# Editing a nanobody against a DUF3144 protein

The starting design is a nanobody that sits across the helices and an N-terminal loop of a DUF3144 domain-containing protein from Pseudoxanthomonas winnipegensis. All structures and binding outcomes here are computed predictions, not laboratory measurements.

Target sequence: MADDTQAPPSIDAPLDPQFFDVVNKFVQLANRQGGIHGSKRTSFAALYGVARYNAHVYLTVEPSPAESRQGFLDYMTGLYRRMLNEHLDILGAERGVDVGASELAAAYAAAQQAEQASRDSQPE

Starting nanobody: QVQLQESGGGLVQAGGSLRLSCVASGRPVSNLANVWFRQAPGKERKFVAAILPTMIFYAESVKGRFTISRDNAKNTVHLQMNSLKPEDTAVYYCHSYDLTTLKHYWGKGTQVTVSS

The predicted pose of the binder on its target:
């Protein structure tokens, strides 16, 4: 029997090695199910299941669920779109496949500007 | 295979600054999720900051003081640490997760000591 006294981590939870091990478990499960049921069917099932889980977490931790509903939906769909764009860019490059222009070009540029700014802000 | 080398640690007075670097080899840093952790003596290792290809995350205790960044040309991740406090004293570790191979890599760590 699992110990359920620990609260689930927020979406701002620390990104430690265990976080990425959990990511690997999701990817491995999806790959195995895709081999059994087909990749398109598995992709839809994964999205449906993750949506169910995230709705559960929202209702567990959100004190004002009716008032916060739209903000939650906007945040989660935006976050997923960003992550999907990121993985398309990375996997396309890794596989030598043209995936079209990235929606994230500004985000990549902002990361470079942050490095420049941090170098200029070194106090003595 | 990815190899990580940290540098930039040292002794600094409270209120001062240090800049940590983590040089990666074997894979482009743009394909990595890079994370800084720290471990104070006798304490558990704690998350400090992460940089994914387009997303950046900070521990609440360092927001506004630390800046993580990536220099693709030098294949290096940096952690600019400003307004340092004695509680920032720790060994700082660089960790990478390869977003395509799904493998983890660790550096050896660099000591940061902040004196009052």
């Amino acid at each position: 029997m699992a110990d359920d006294t620990q609260a689930p981590p927020s979406i701002d939870a620390p990104l430690d090695p265990q976080f990425f091990d959990v990511v690997n478990k999701f990817v491995q499960l999806a790959n195995r199910q895709g081999g059994i049921h087909g990749s398109k069917r598995t992709s839809f099932a994964a999205l449906y299941g993750v949506a169910r889980y995230n709705a559960h977490v929202y209702l567990t931790v959100e004190p004002s669920p009716a008032e916060s509903r739209q903000g939650f939906l906007d945040y989660m769909t935006g976050l997923y779109r960003r992550m999907l764009n990121e993985h398309l860019d990375i996997l396309g490059a890794e596989r030598g496949v043209d995936v079209g222009a990235s929606e994230l070009a500004a985000a990549y540029a902002a990361a470079q500007q942050a490095e420049q700014a941090s170098r200029d802000s070194q106090p003595e | 295979q990815v190899q990580l080398q940290e540098s930039g640690g040292g002794l600094v007075q409270a209120g001062g600054s240090l800049r940590l670097s983590c040089v990666a080899s074997g894979r482009p840093v743009s394909n990595l999720a890079n994370v800084w952790f720290r471990q104070a003596p006798g304490k558990e290792r704690k998350f400090v900051a992460a940089i994914l290809p387009t997303m950046i995350f900070y521990a609440e205790s360092v927001k506004g003081r630390f800046t993580i960044s990536r220099d693709n040309a030098k294949n290096t991740v940096h952690l600019q640490m400003n307004s340092l406090k004695p509680e920032d004293t720790a060994v700082y570790y660089c960790h990478s997760y390869d977003l395509t191979t799904l493998k983890h890599y660790w550096g050896k760590g660099t000591q940061v000591t902040v004196s009052s």

Numbering is sequential along each chain, and residues belong to the binder unless marked as the target's. In CDR3, H95, Y97 and H104 surround target F20. In CDR2, P53 rests against target E86 and I90, while T54 hydrogen-bonds to target R82 and E86. R27 in CDR1 and R19 in the framework form salt bridges with target E94 and E115, respectively.

Each candidate is built from, and compared with, the incumbent: the best design so far.

## Candidate 1: S30Y/H95Y/Y97S

What comes of redistributing tyrosines across CDR1 and CDR3?

Result: Predicted affinity is lower. In the incumbent, H95 contacts target P17 and F20, while Y97 covers target F20 and hydrogen-bonds to target N24. Serine is probably too short for that role, but the candidate has no reliable pose to check.

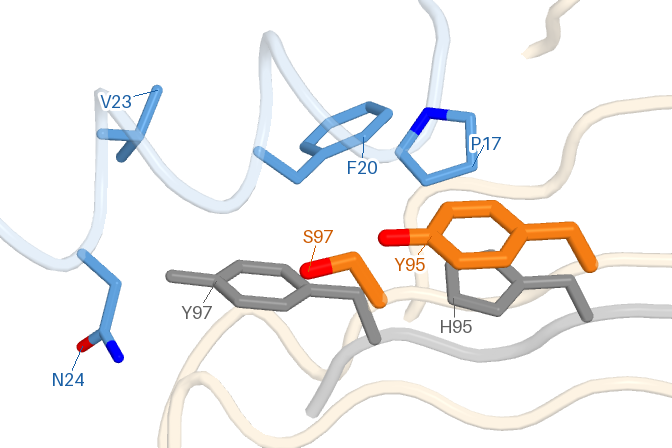
H95Y/Y97S near target P17, F20 and N24, with old side chains gray, new ones orange and target residues blue. Throughout, dashed lines are the polar contacts of just the one model drawn; the description keeps to bonds found in a majority of the models.

## Candidate 2: A50I/L99R

How does a larger CDR2 residue fare alongside a charge in CDR3?

Result: The candidate is predicted to bind more weakly. A50 grazes target L15, and L99 lies against target I90. The new placement is uncertain, though arginine is plausibly a poor partner for isoleucine.

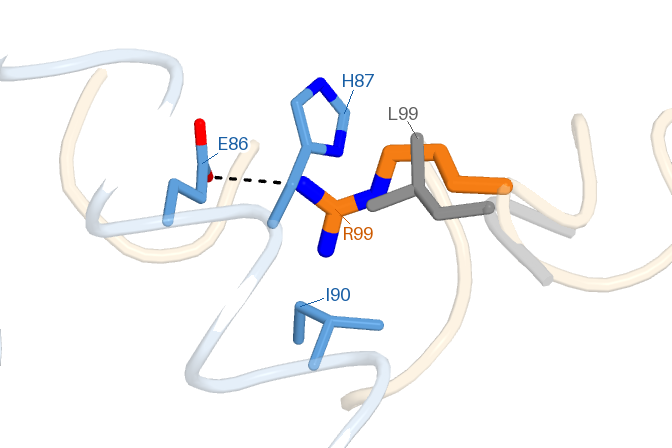
L99R beside target E86, H87 and I90.

## Candidate 3: V35A/T54D

What if CDR1 is trimmed and CDR2 gains an acid?

Result: Predicted affinity is lower. V35 sits at the edge of target L15 and F20, and T54 hydrogen-bonds to target E86. Aspartate might repel that glutamate, although no dependable pose shows it.

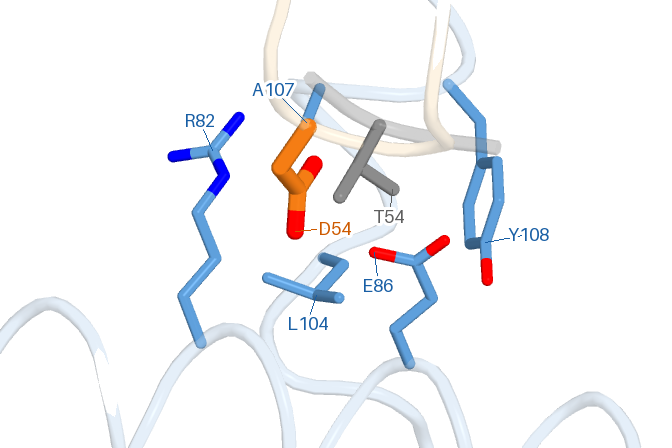
T54D laid onto the incumbent's pose, near target R82, E86 and Y108.

## Candidate 4: S30N/P53G/Y97K

What follows from an edit in each CDR?

Result: This nanobody is predicted to bind more weakly, and its position is unresolved. Glycine removes the proline ring that meets target E86 and I90, possibly loosening CDR2. Lysine replaces the aromatic surface facing target F20.

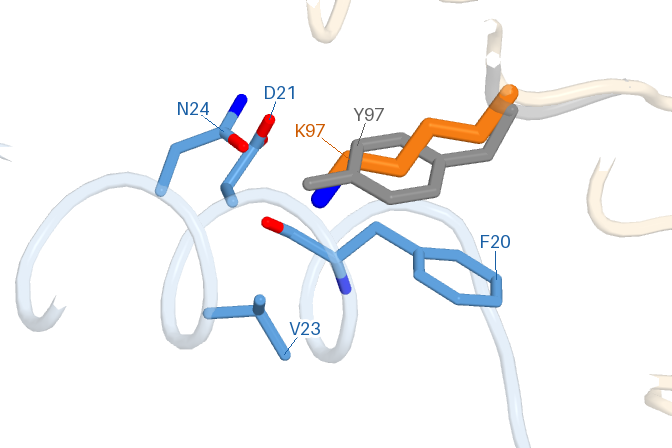
Y97K laid onto the incumbent's pose, near target F20, D21 and N24.

## Candidate 5: N31A/T54M

How does the target receive less polar loops?

Result: Predicted affinity is lower. N31 only skims target I90 and E94, so losing the hydrogen-bonding hydroxyl of T54 seems the likelier cost. The candidate's own contacts cannot be trusted.

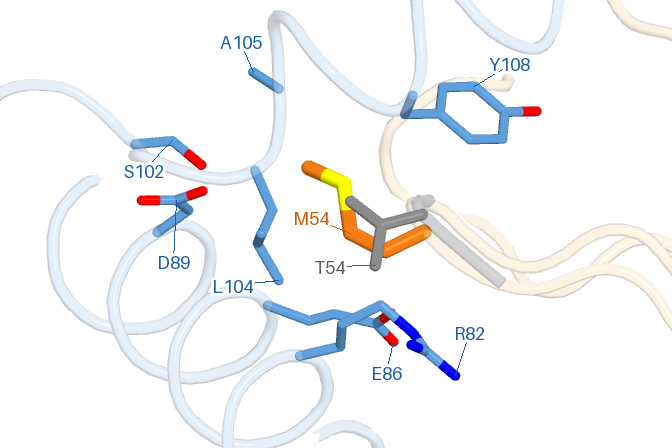
T54M among target R82, E86, L104 and Y108.

## Candidate 6: S30T/L52F/L99V

What does a CDR2 aromatic do alongside two conservative swaps?

Result: The candidate is predicted to bind far more tightly and becomes the incumbent. Where L52 scarcely reaches the target, F52 nestles against target L15, F19 and F20. V99 meets target H87 as well as I90, and T30 stays peripheral. Elsewhere, N72 gains a hydrogen bond to target Q112, while F57 leaves target L15.

Filling the hydrophobic patch with a broad ring is the likeliest explanation, but the edits arrive together.

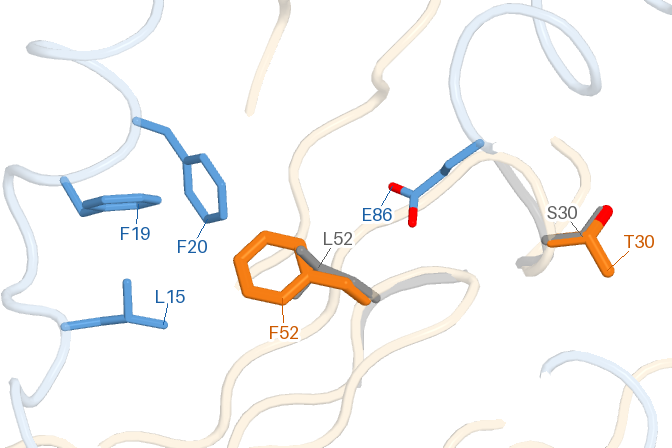
L52F/S30T with target L15, F19, F20 and E86.

## Candidate 7: F52L/T54S

What happens when two CDR2 side chains shrink?

Result: Predicted affinity is lower. L52 retains only a glancing contact with target L15. S54 keeps the hydrogen bonds and still meets target Y108, but loses target L104 and A107. Both edits shed nonpolar packing, so either could be responsible.

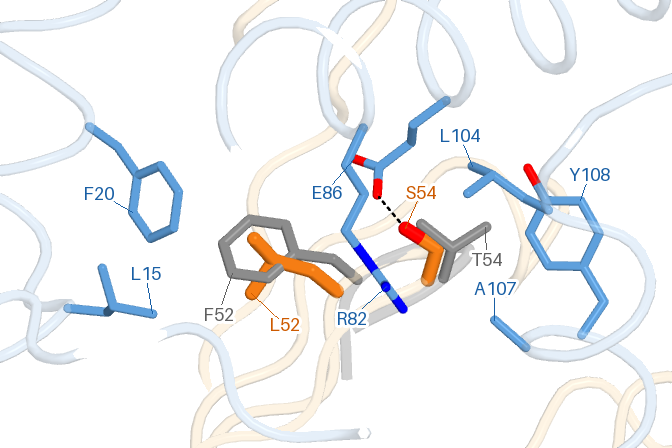
T54S/F52L with target L15, F20, E86, L104 and Y108.

## Candidate 8: M55V/Y97W

How does a shorter CDR2 residue combine with a wider CDR3 ring?

Result: The pair is predicted to bind more weakly. V55 still touches target R82. W97 keeps target F20 and a hydrogen bond to target N24, shifting its other packing from that asparagine to target V23. These similar contacts leave the decline unexplained.

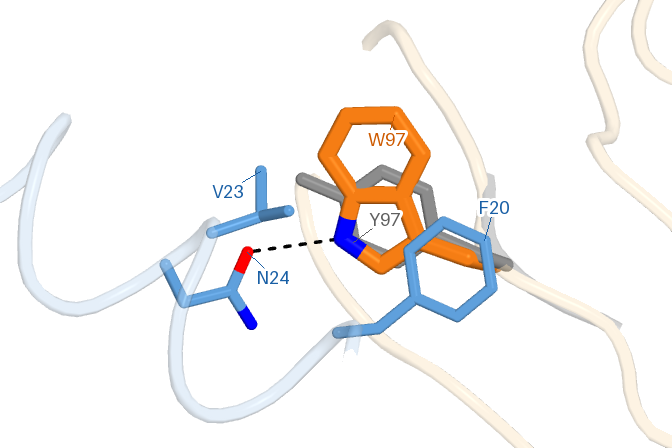
Y97W beside target F20, V23 and N24.

## Candidate 9: P53D/T54N

What does a more polar CDR2 tip do?

Result: Predicted affinity is far lower, and no clear pose emerges. P53 lies against target E86 and I90, where aspartate would probably face both a like charge and a greasy surface. Asparagine also lacks the methyl group of T54.

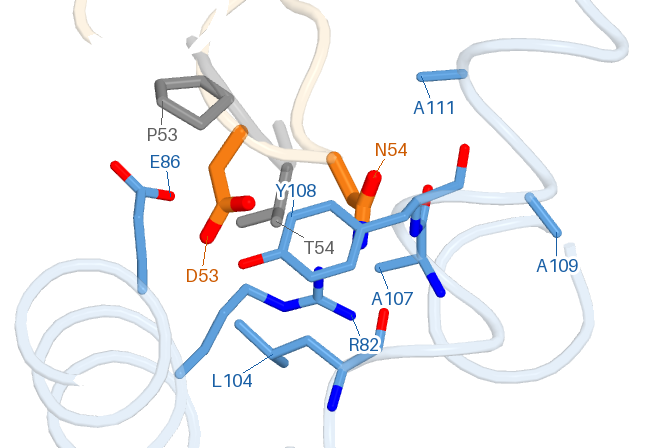
T54N/P53D laid onto the incumbent's pose, near target R82, E86 and Y108.

## Candidate 10: R27Y/F57W/Y97D

What if charges and rings change across all three CDRs?

Result: The candidate is predicted to bind far more weakly. Its placement is uncertain, but tyrosine cannot keep R27's salt bridge to target E94, and aspartate offers target F20 no ring. Tryptophan may also fit differently where F57 meets target I11.

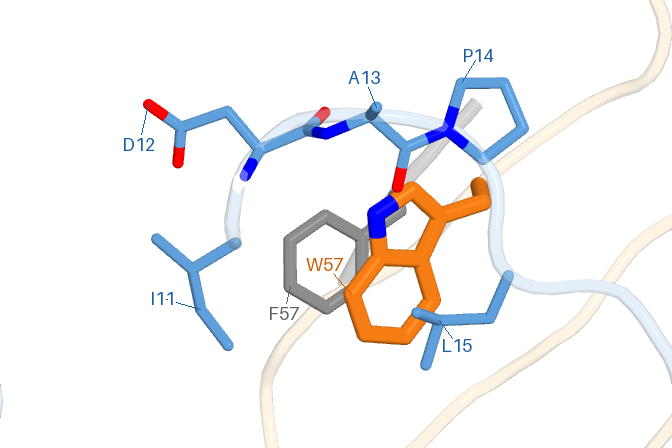
F57W beside the target loop from I11 to L15.

## Candidate 11: A50T/F57L

How does reshaping CDR2 beside the target's N-terminal loop play out?

Result: Predicted affinity is much lower. T50 and L57 both settle on target L15, and position 57 gives up target I11. Meanwhile F52 loses target L15 and F19, and V35 loses target F20. The new contacts seem to displace more valuable ones.

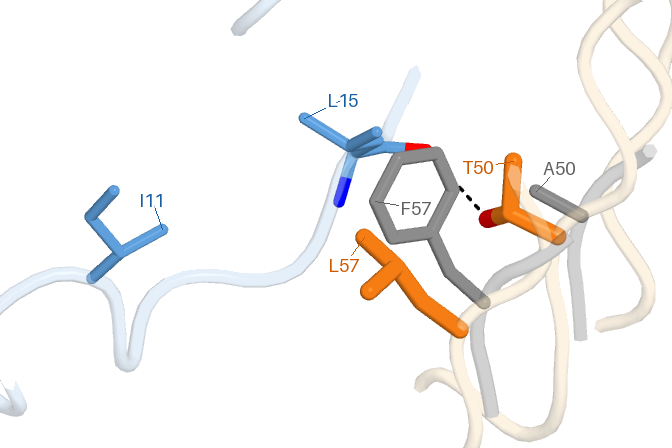
F57L/A50T with target I11 and L15.

## Candidate 12: T100S/H104Q

Do modest polar swaps in CDR3 matter?

Result: Predicted affinity is higher, making this the incumbent. S100 stays against target E94 but releases target L91. Q104, like histidine, contacts target F20 and hydrogen-bonds to target D21. The flexible amide may suit that bond better, though the contacts do not explain the gain.

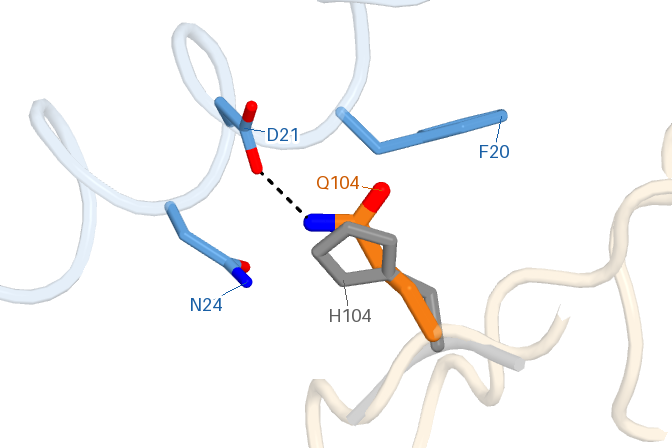
H104Q beside target F20, D21 and N24.

## Candidate 13: T30S/S100T

What happens when positions 30 and 100 revert?

Result: Predicted affinity is about the same, and the incumbent stays. T100 regains target L91, while position 30 remains at the fringe of target I90. These methyl groups appear unimportant, which points indirectly to H104Q for the preceding gain.

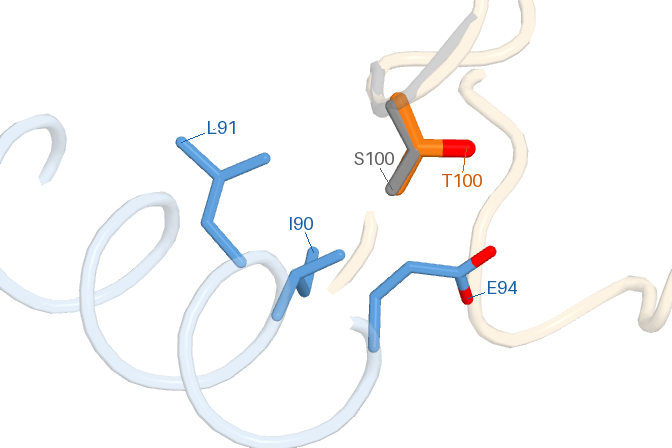
S100T beside target I90, L91 and E94.

## Candidate 14: N31F/V99L

How does a CDR1 aromatic fare with leucine restored in CDR3?

Result: This candidate is predicted to bind more tightly and takes over as incumbent. F31 gives up asparagine's hydrogen bond to target E94 and lies across target I90, A93 and E94. L99 keeps target I90 but loses target H87. Broader coverage of the helix may outweigh the lost bond, although neither edit is tested alone.

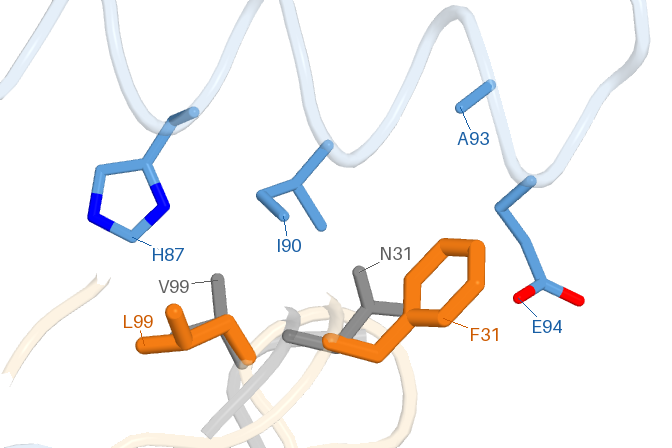
N31F/V99L with target H87, I90, A93 and E94.

## Candidate 15: A50Y/P53F/Q104E

What do additional CDR2 rings and a CDR3 acid bring?

Result: Predicted affinity is far lower, with no trustworthy pose. The rings may crowd the places where A50 approaches target L15 and P53 meets target E86 and I90. Glutamate could repel target D21, the hydrogen-bond partner of Q104.

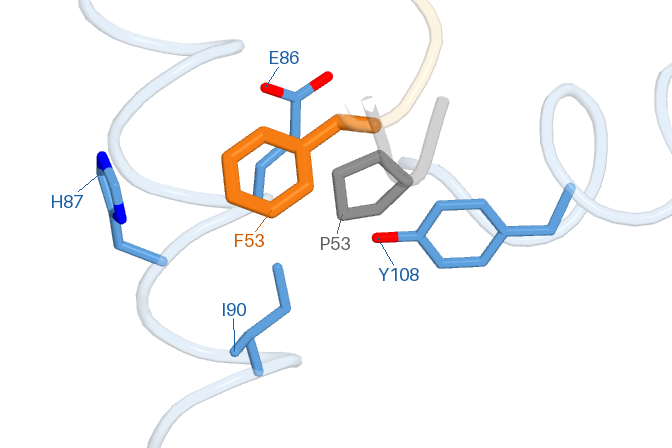
P53F near target E86, H87, I90 and Y108.

## Candidate 16: T54P/F57D

How does CDR2 respond to proline and aspartate?

Result: The nanobody is predicted to bind much more weakly and cannot be placed reliably. T54 bonds to target R82 and E86 through backbone and side chain, whereas proline has neither a backbone NH nor a hydroxyl. Aspartate probably also suits target I11 poorly.

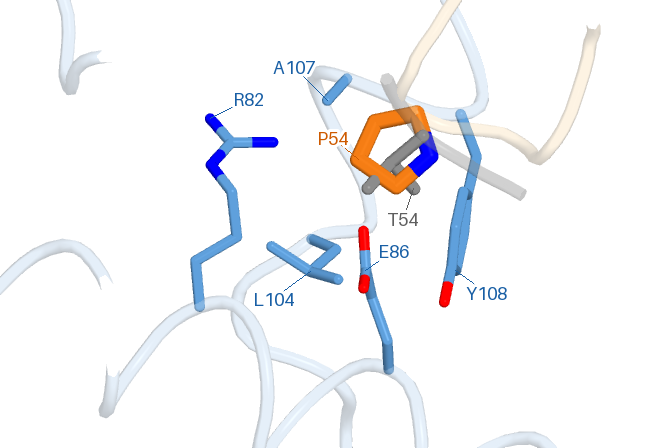
T54P among target R82, E86, L104 and Y108.

## Candidate 17: F57W/Y97I

What if one aromatic grows and another turns aliphatic?

Result: Predicted affinity is far lower. W57 contacts target Q6 in place of I11. I97 still touches target F20 but loses both packing and hydrogen bonding with target N24. Hydrophobicity alone appears insufficient at one or both positions.

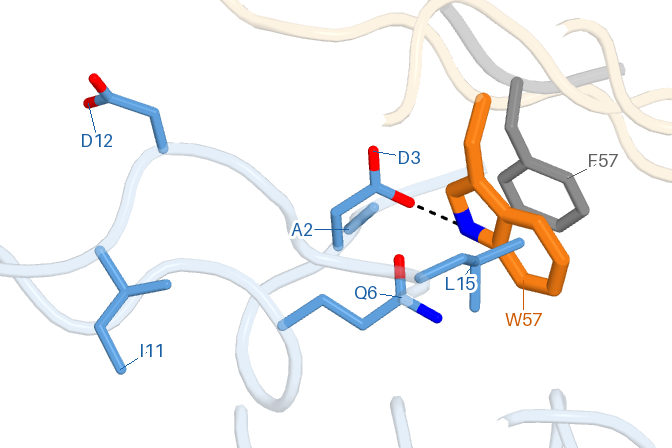
F57W near target Q6, I11, D12 and L15.

## Candidate 18: T54Y/M55R

What do a large ring and a positive charge do in CDR2?

Result: Predicted affinity is essentially unchanged, so the incumbent remains. Y54 exchanges threonine's hydrogen bonds for one to target D89 and still lies against target L104 and Y108. R55 forms a salt bridge with target D12 but sits near the like-charged target R82. R19 loses its bridge to target E115, and F31 loses target I90. Gains and losses plausibly cancel.

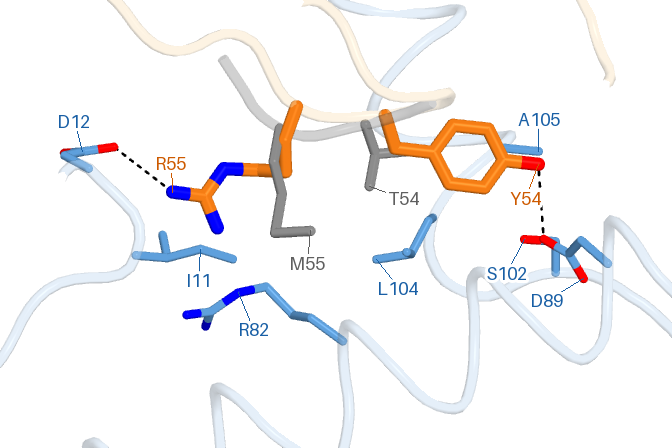
T54Y/M55R with target D12, R82, D89 and L104.

## The final design: S30T/N31F/L52F/T100S/H104Q

Candidate 14 is the best overall. It has a confidently modelled interface and is predicted to bind far more tightly than the start.

Final nanobody: QVQLQESGGGLVQAGGSLRLSCVASGRPVTFLANVWFRQAPGKERKFVAAIFPTMIFYAESVKGRFTISRDNAKNTVHLQMNSLKPEDTAVYYCHSYDLSTLKQYWGKGTQVTVSS

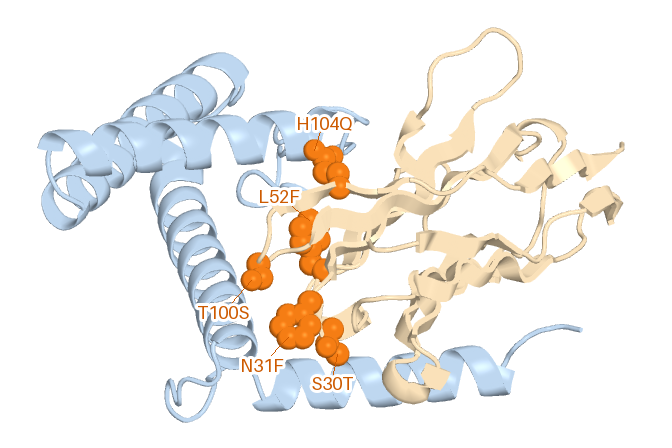
The final complex, with the target pale blue, the binder pale orange and side chains that differ from the start as orange spheres.

## What this target wants

The predictions favor covering two hydrophobic areas. Around target L15 and F20, they favor phenylalanine at 52 and tyrosine at 97, with F57 reaching nearby target I11. Around target I90, they favor phenylalanine at 31, compact proline at 53 and an aliphatic residue at 99. Because the edits come in groups, these preferences are inferences.

Polar partners border that packing: Q104 for target D21, Y97 for target N24, R27 for target E94 and R19 for target E115. Position 54 appears to need both hydrogen bonding and nonpolar contact, which threonine supplies, as does tyrosine alongside R55. Positions 30 and 100 seem to accept serine or threonine.

The predictions disfavor candidates that put acids near target D21 or E86, place charges against the hydrophobic areas, enlarge A50, or replace P53, F57 or Y97, even with a larger ring.